The binding site on this 4Fe-4S domain-containing protein poses a mixed chemical problem: a binder must cover a largely hydrophobic helix while accommodating the charged and polar loops around it.

Target sequence: MPLMTSSQAETEAVLTAAKLIMAAITTAPKGRGVSEVNSVLLLAEEIERLAKAMEEHDSHKATPVGIFKRDAQNIRNAEAVLLIGIKGTMPKKPETPLNCGACGYPSCSELIKAQKKRGEDFVGPLCAFQIMDLGIALGVAAKMAGVLNIDNRLMYSAGAAAMNLGFFTADLMIALPLSVSAKNIFFDRS

Starting design, a 64-residue minibinder: GDDDDDDFDFDFFSNDFFDPFVIAFGIAFALAILSGQNGDYSSEDIIDFLDDLDYNAFSNSYFR

In silico complex, binder last:
């Protein structure tokens, strides 16, 4: 391609950044050297499905607050959306358990046996170290997007709404919408 | 560290690839999620907390 406009380059840069972030999630610091954080990249059609699910999710919460509907508009304006998640109800390496008790159960065996419960947003009960691994991976993702100067926001609302859309299996998901524009739309609340 | 911590070496172009803000974010994220799961806080409370944490830790958009 002998000529590339800045607009075309910006679109390609967002997609390239998303893929680099997915790779960085795999290499993120993690407990016991085992990665169980997964991610998928959503584009135009999946993004619209997600935005609609966010609007629907808000109407079904016991106390609707409008944040999911507000954030759905951010999602529609994103050029790409990463979904990042983990099977947080399952501790790592059950044959060599940590038995730390941070999840509220006396052993990892008791956590594994516990009945899984879907809340309004996610599935519990959650292993604290699995959730820390997810949080660290999310931090790596947000930091990398910031270094590349790609507009982004870690988005709980989109992650919760995505749980029923069948993109991948997880107990907890957080979204990372990505775009390039003169104003960072994801933190503009006006 | 041990032999496995070579995976945490920073990129040549970034001295802060494994900075303490990432680790601190991960811990704060986990505490927020577990606290919300127990019903002590609304989704809005957790979202506001995580949005502020994200913005202050990672955003290059302070002046945009």
């Amino acid at each position: 391609m002998p000529l590339m406009t800045s607009s075309q380059a910006e679109t390609e840069a967002v997609l390239t950044a998303a893929k680099l972030i997915m790779a960085a999630i795999t290499t993120a610091p993690k407990g016991r050297g085992v990665s169980e954080v997964n991610s998928v990249l959503l584009l135009a059609e999946e993004i619209e499905r997600l935005a609609k699910a966010m609007e629907e999710h808000d109407s079904h919460k016991a106390t609707p607050v409008g944040i999911f509907k507000r954030d759905a508009q951010n999602i529609r304006n994103a050029e790409a959306v990463l979904l990042i998640g983990i099977k947080g109800t399952m501790p790592k390496k059950p044959e060599t358990p940590l038995n730390c008790g941070a999840c509220g159960y006396p052993s990892c065996s008791e956590l594994i046996k516990a009945q899984k419960k879907r809340g309004e947003d996610f599935v519990g009960p959650l292993c604290a170290f699995q959730i820390m691994d997810l949080g660290i991976a999310l931090g790596v993702a947000a930091k990398m997007a910031g270094v590349l100067n790609i507009d982004n926001r870690l988005m709980y609302s989109a992650g919760a709404a995505a749980m029923n859309l069948g993109f991948f299996t997880a107990d907890l998901m957080i979204a990372l919408p990505l775009s390039v524009s003169a104003k960072n739309i994801f933190f503009d609340r006006s | 560290g041990d032999d496995d911590d070579d995976d945490f070496d920073f990129d040549f172009f970034s001295n802060d690839f494994f900075d303490p803000f990432v680790i601190a974010f991960g811990i704060a994220f986990a505490l927020a999620i577990l606290s919300g799961q127990n019903g002590d806080y609304s989704s809005e409370d957790i979202i506001d907390f995580l949005d502020d944490l994200d913005y202050n830790a990672f955003s290059n958009s302070y002046f945009r």

All structures and binding effects here are computed by a model, not measured. Each step alters the baseline, the best design so far. Numbered positions always belong to the binder.

## Step 1

Problem: What follows from F to R at position 8, Y to I at position 55 and S to V at position 61? F8 has no steady partner, Y55 in helix 3 touches target F187, and loop residue S61 hydrogen-bonds to target N184.

Solution: The design ranks worse. I55 only grazes target G139, and the other two find no partner. Losing the aromatic contact, the hydrogen bond or both may be responsible.

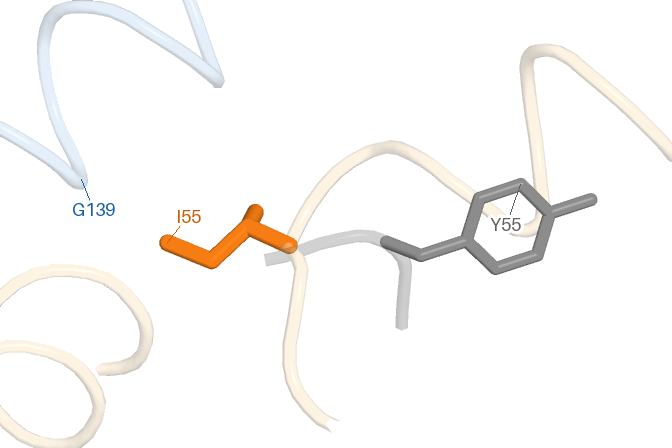
Y to I at position 55 near target G139, with the old side chain gray, the new orange and the target blue. The close-ups each come from a single predicted structure, whose polar contacts are dashed; the text counts only contacts that most of the models share.

## Step 2

Problem: In helix 2, I23 touches target I136, and F25 covers target L138, G139 and L154. How do I to V at position 23, F to M at position 25 and Y to F at position 55 fare?

Solution: Predicted affinity is far lower. V23 scarcely reaches target I136, M25 disengages, and F55 moves to target L154. The smaller helix 2 side chains probably leave hydrophobic surface uncovered.

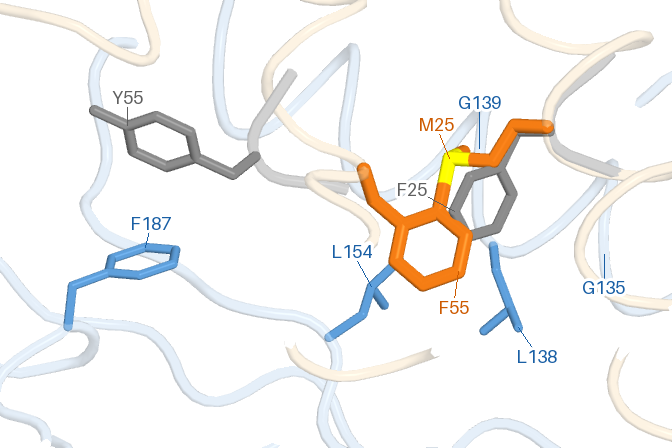
F to M at position 25 and Y to F at position 55, near target L138, L154 and F187.

## Step 3

Problem: Q37 touches target L126, D54 hydrogen-bonds to target L154's backbone, and N60 to target N149. What about Q to L at position 37, D to R at position 54 and N to I at position 60?

Solution: The modelled interface deteriorates. L37 keeps its partner and R54 reaches target A142 and N152, but hydrogen bonds to target L154, N149 and N184 vanish, plausibly outweighing the gains.

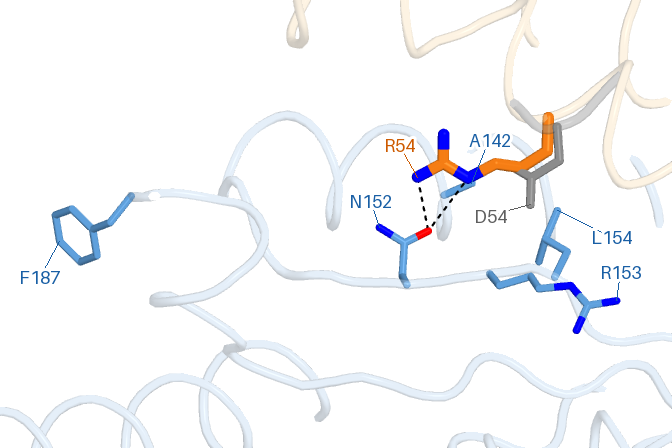
D to R at position 54, beside target A142, N152 and L154.

## Step 4

Problem: Loop residue D19 forms a salt bridge with target K143, and E44 in helix 3 touches target V65 and I67. Do D to K at position 19, F to M at position 25 and E to L at position 44 help?

Solution: They are predicted to diminish binding sharply. The salt bridge disappears, M25 retains only target G139, and L44 only target I67. Charge reversal and the missing ring are both likely costs.

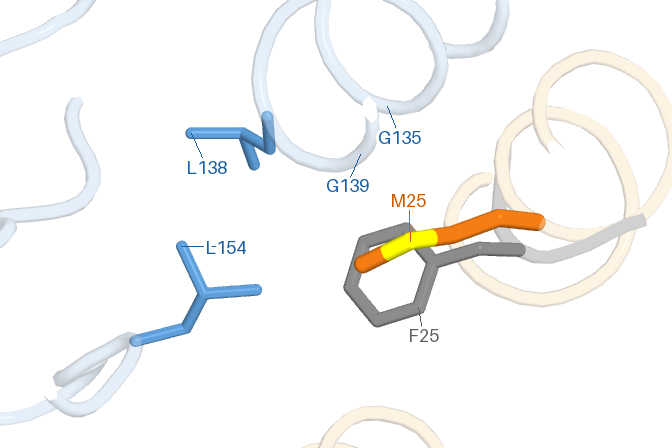
F to M at position 25, facing target L138, G139 and L154.

## Step 5

Problem: Loop residue F18 rests on target P29. What results from F to L at position 18, E to F at position 44 and Y to F at position 55?

Solution: This combination ranks worse. L18 and F44 lose their partners, F55 shifts to target G139, A142 and K143, and D54 releases target L154. The relocated ring apparently cannot compensate.

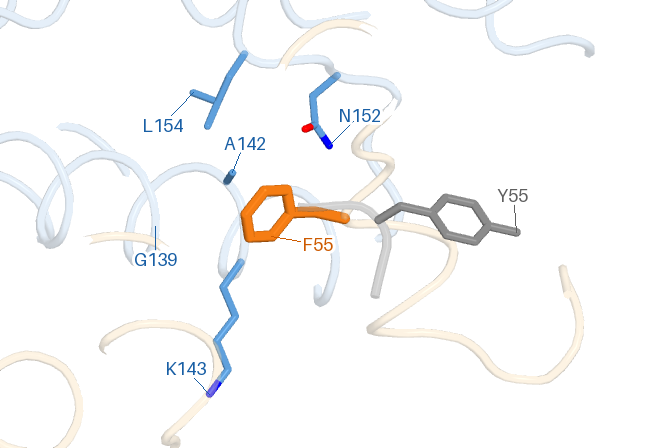
Y to F at position 55, near target G139, A142 and K143.

## Step 6

Problem: G26 in helix 2 grazes target M132, G135 and I136, while loop residue F58 covers target G139, A142 and K143. What happens with G to W at position 26, F to Y at position 58 and N to Q at position 60?

Solution: The design ranks far worse, and the model cannot place it reliably. Tryptophan probably cannot fit where the two helices approach closely, though no trustworthy contacts confirm this.

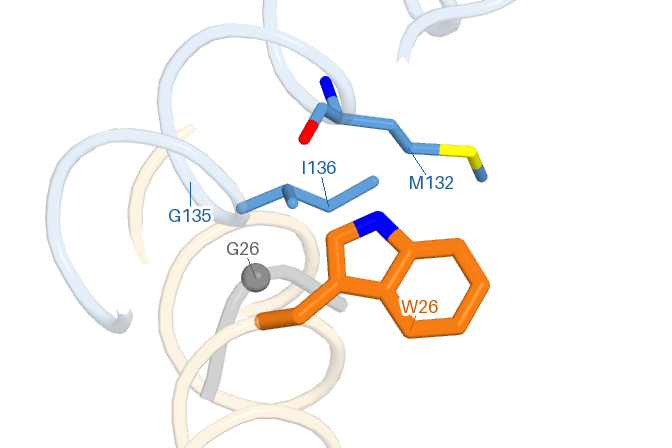
G to W at position 26, opposite target M132, G135 and I136.

## Step 7

Problem: I47 in helix 3 lies against target I67 and Y156. How do F to Y at position 18, I to P at position 47 and F to D at position 58 perform?

Solution: They are predicted to be very harmful. Y18 and P47 keep their partners, but D58 disengages and the binder shifts. Proline may distort the helix, and aspartate cannot replace a ring's packing.

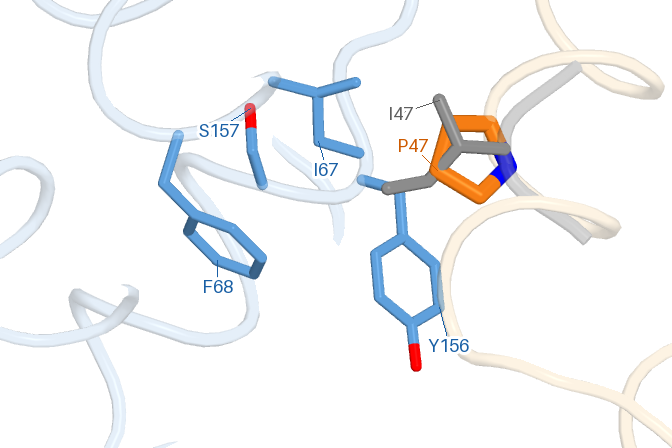
I to P at position 47, beside target I67 and Y156.

## Step 8

Problem: D5 in helix 1 has no steady partner. In helix 3, L50 grazes target Y156 and D54 holds target L154. What comes of D to F at position 5, L to I at position 50 and D to Q at position 54?

Solution: The modelled interface improves, and all three swaps enter the baseline. F5 stays unengaged, while I50 settles against target Y156. Q54 keeps the backbone hydrogen bond, adds one to target N152, and reaches target A142, R153 and F187. A longer, neutral amide seems to suit this partly polar patch, although no swap is tested alone.

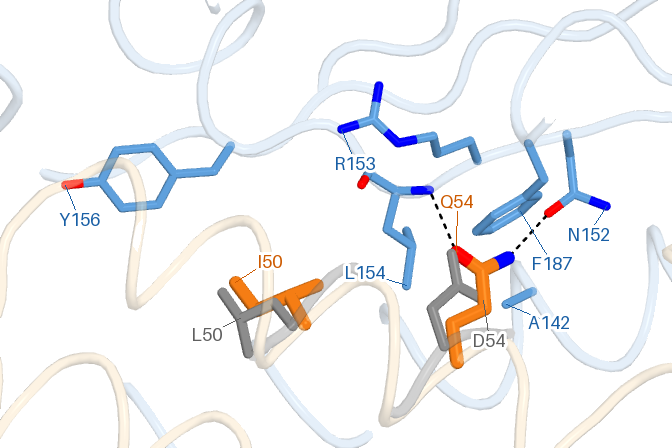
D to Q at position 54 and L to I at position 50, near target N152, L154 and Y156.

## Step 9

Problem: D7 now pairs with target K93, and loop residue F12 touches target K30. What do D to K at position 7, F to I at position 12 and Q to R at position 54 do?

Solution: Predicted affinity is lower. K7 and I12 lose those contacts. As in step 3, R54 lacks the hydrogen bond to target L154's backbone, suggesting a poorer fit than glutamine.

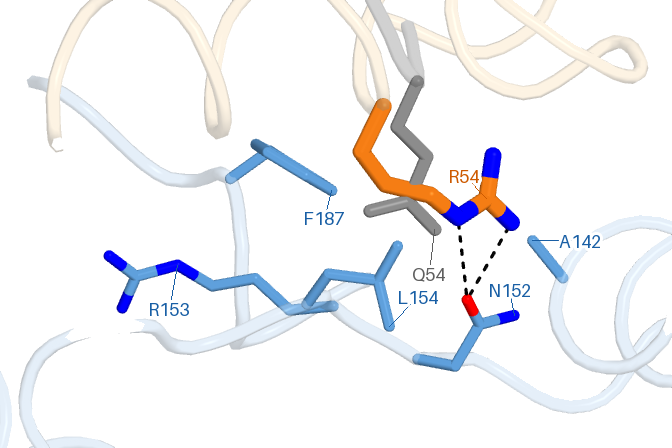
Q to R at position 54, beside target N152, R153 and L154.

## Step 10

Problem: Loop residue D16 is unengaged, Q37 hydrogen-bonds to target L126's backbone, and D51 in helix 3 pairs with target R153 and R189. What about D to S at position 16, Q to L at position 37 and D to W at position 51?

Solution: The set is predicted to be harmful. W51 lies against both arginines without salt bridges, and L37 touches target L126 without a hydrogen bond. Packing alone seems a poor substitute.

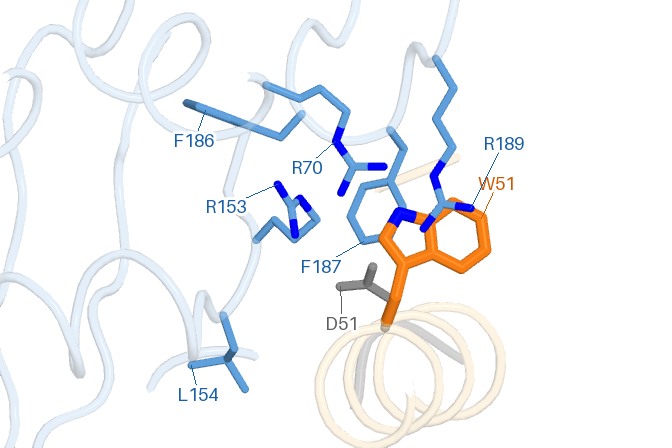
D to W at position 51, among target R153, F187 and R189.

## Step 11

Problem: In helix 1, D4 is unengaged and F8 grazes target R32. L34 in helix 2 touches target L126 and A128. How do D to F at position 4, F to V at position 8 and L to M at position 34 fare?

Solution: The design ranks better and becomes the baseline, carrying all three swaps. F4 and V8 make no steady contact. M34 keeps leucine's partners, while nearby I33 and Q37 gain target F122. Flexible methionine may let this end of the helix settle.

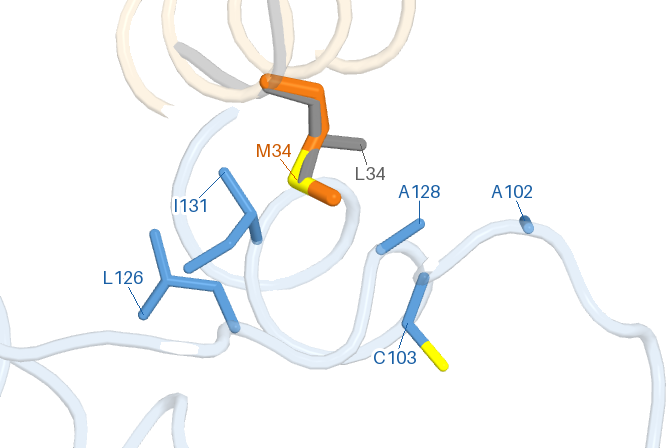
L to M at position 34, near target L126 and A128.

## Step 12

Problem: Loop residues F17 and F18 currently lack partners, and S61's backbone hydrogen-bonds to target N184. What follows from F to N at position 17, F to Y at position 18 and S to N at position 61?

Solution: The swaps are predicted to be harmless, ranking about the same, and the baseline stands. N17 and Y18 remain unengaged, while N61 bonds to target N149 instead, perhaps an even trade.

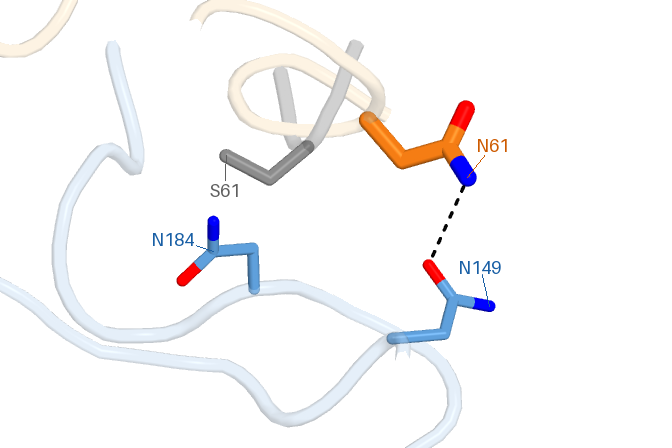
S to N at position 61, near target N149 and N184.

## Step 13

Problem: In helix 2, F29 contacts target I131, L134, G135, L138, L172 and I174, and A30 touches target I131 and M132. Do G to T at position 26, F to L at position 29 and A to F at position 30 help?

Solution: The modelled interface deteriorates greatly. T26 and F30 add contacts, but L29 keeps only target I131 and L134. Leucine probably underfills the pocket, and its bulkier neighbours may disturb the helix's seating.

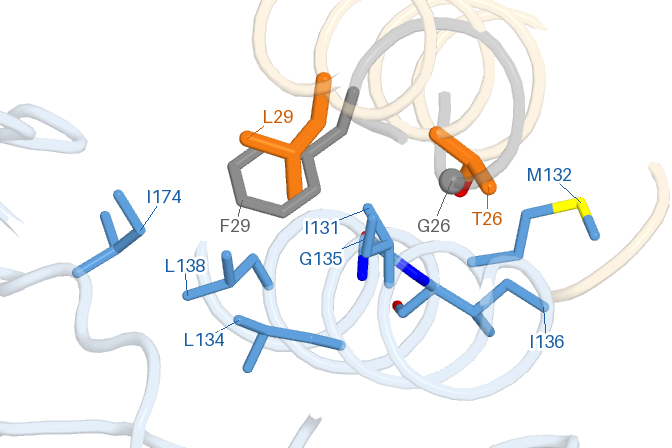
F to L at position 29 and G to T at position 26, against target I131, L134, G135 and I136.

## Step 14

Problem: F25 still covers its hydrophobic patch, I27 touches target M132, and loop residue Y62 meets target F187. What results from F to L at position 25, I to L at position 27 and Y to L at position 62?

Solution: Predicted affinity is much lower. L27 and L62 keep their partners and add others, but L25 loses steady contact. Together with the methionine results, this suggests that position 25 needs its ring.

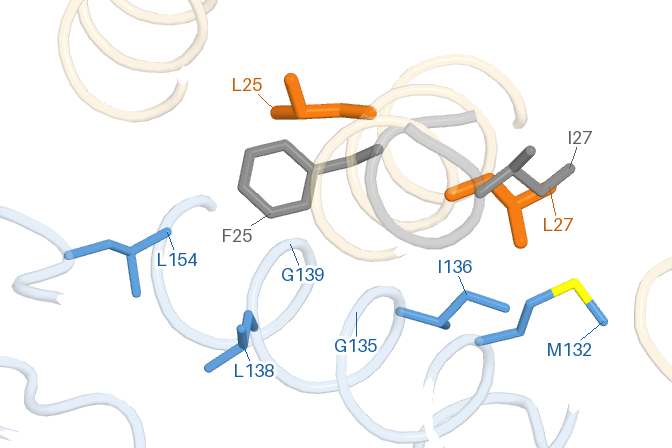
F to L at position 25 and I to L at position 27, near target M132, L138 and L154.

## Step 15

Problem: Loop residue D11 is unengaged, M34 touches target L126 and A128, and E44 meets target I67. What happens with D to L at position 11, M to L at position 34 and E to M at position 44?

Solution: The design ranks far worse. L11 gains target P29 and M44 gains target V65, but L34 releases target L126, and I33 and Q37 lose target F122. This supports methionine at position 34, though the contacts hardly explain so large a drop.

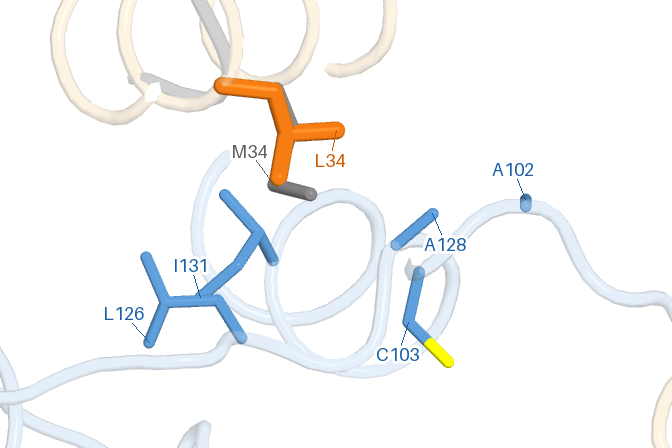
M to L at position 34, beside target L126 and A128.

## What the predictions favor

The best design comes from step 11 and carries the swaps of steps 8 and 11: GDDFFDDVDFDFFSNDFFDPFVIAFGIAFALAIMSGQNGDYSSEDIIDFIDDLQYNAFSNSYFR

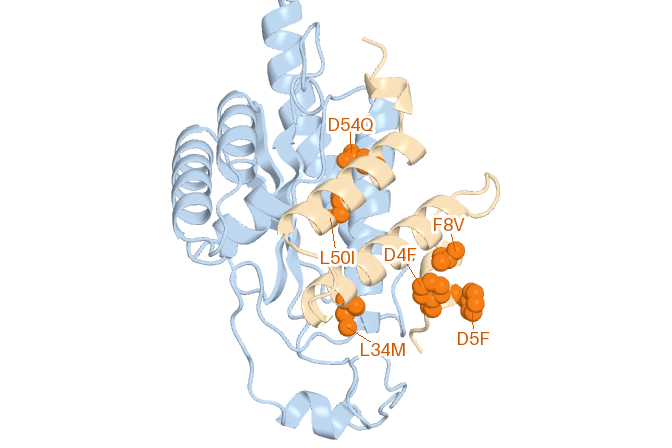
The final complex, with the target pale blue, the binder pale orange and the changed side chains as orange spheres.

The predictions favor a hydrophobic helix 2, with phenylalanines at positions 25 and 29, small residues at 26 and 30, and methionine at 34. They also favor isoleucines at 47 and 50 near target Y156, and a ring at 58. Around this core, they prefer matched polar groups: aspartates at 19 and 51 facing target K143 and R153, and glutamines at 37 and 54 bonding to the target backbone.

Because the swaps come in groups, each preference is an inference. The modelled results argue against shrinking the aromatic anchors, crowding position 26, putting proline in helix 3, placing positive charge at 19 or 54, and making positions 37, 44 or 51 hydrophobic.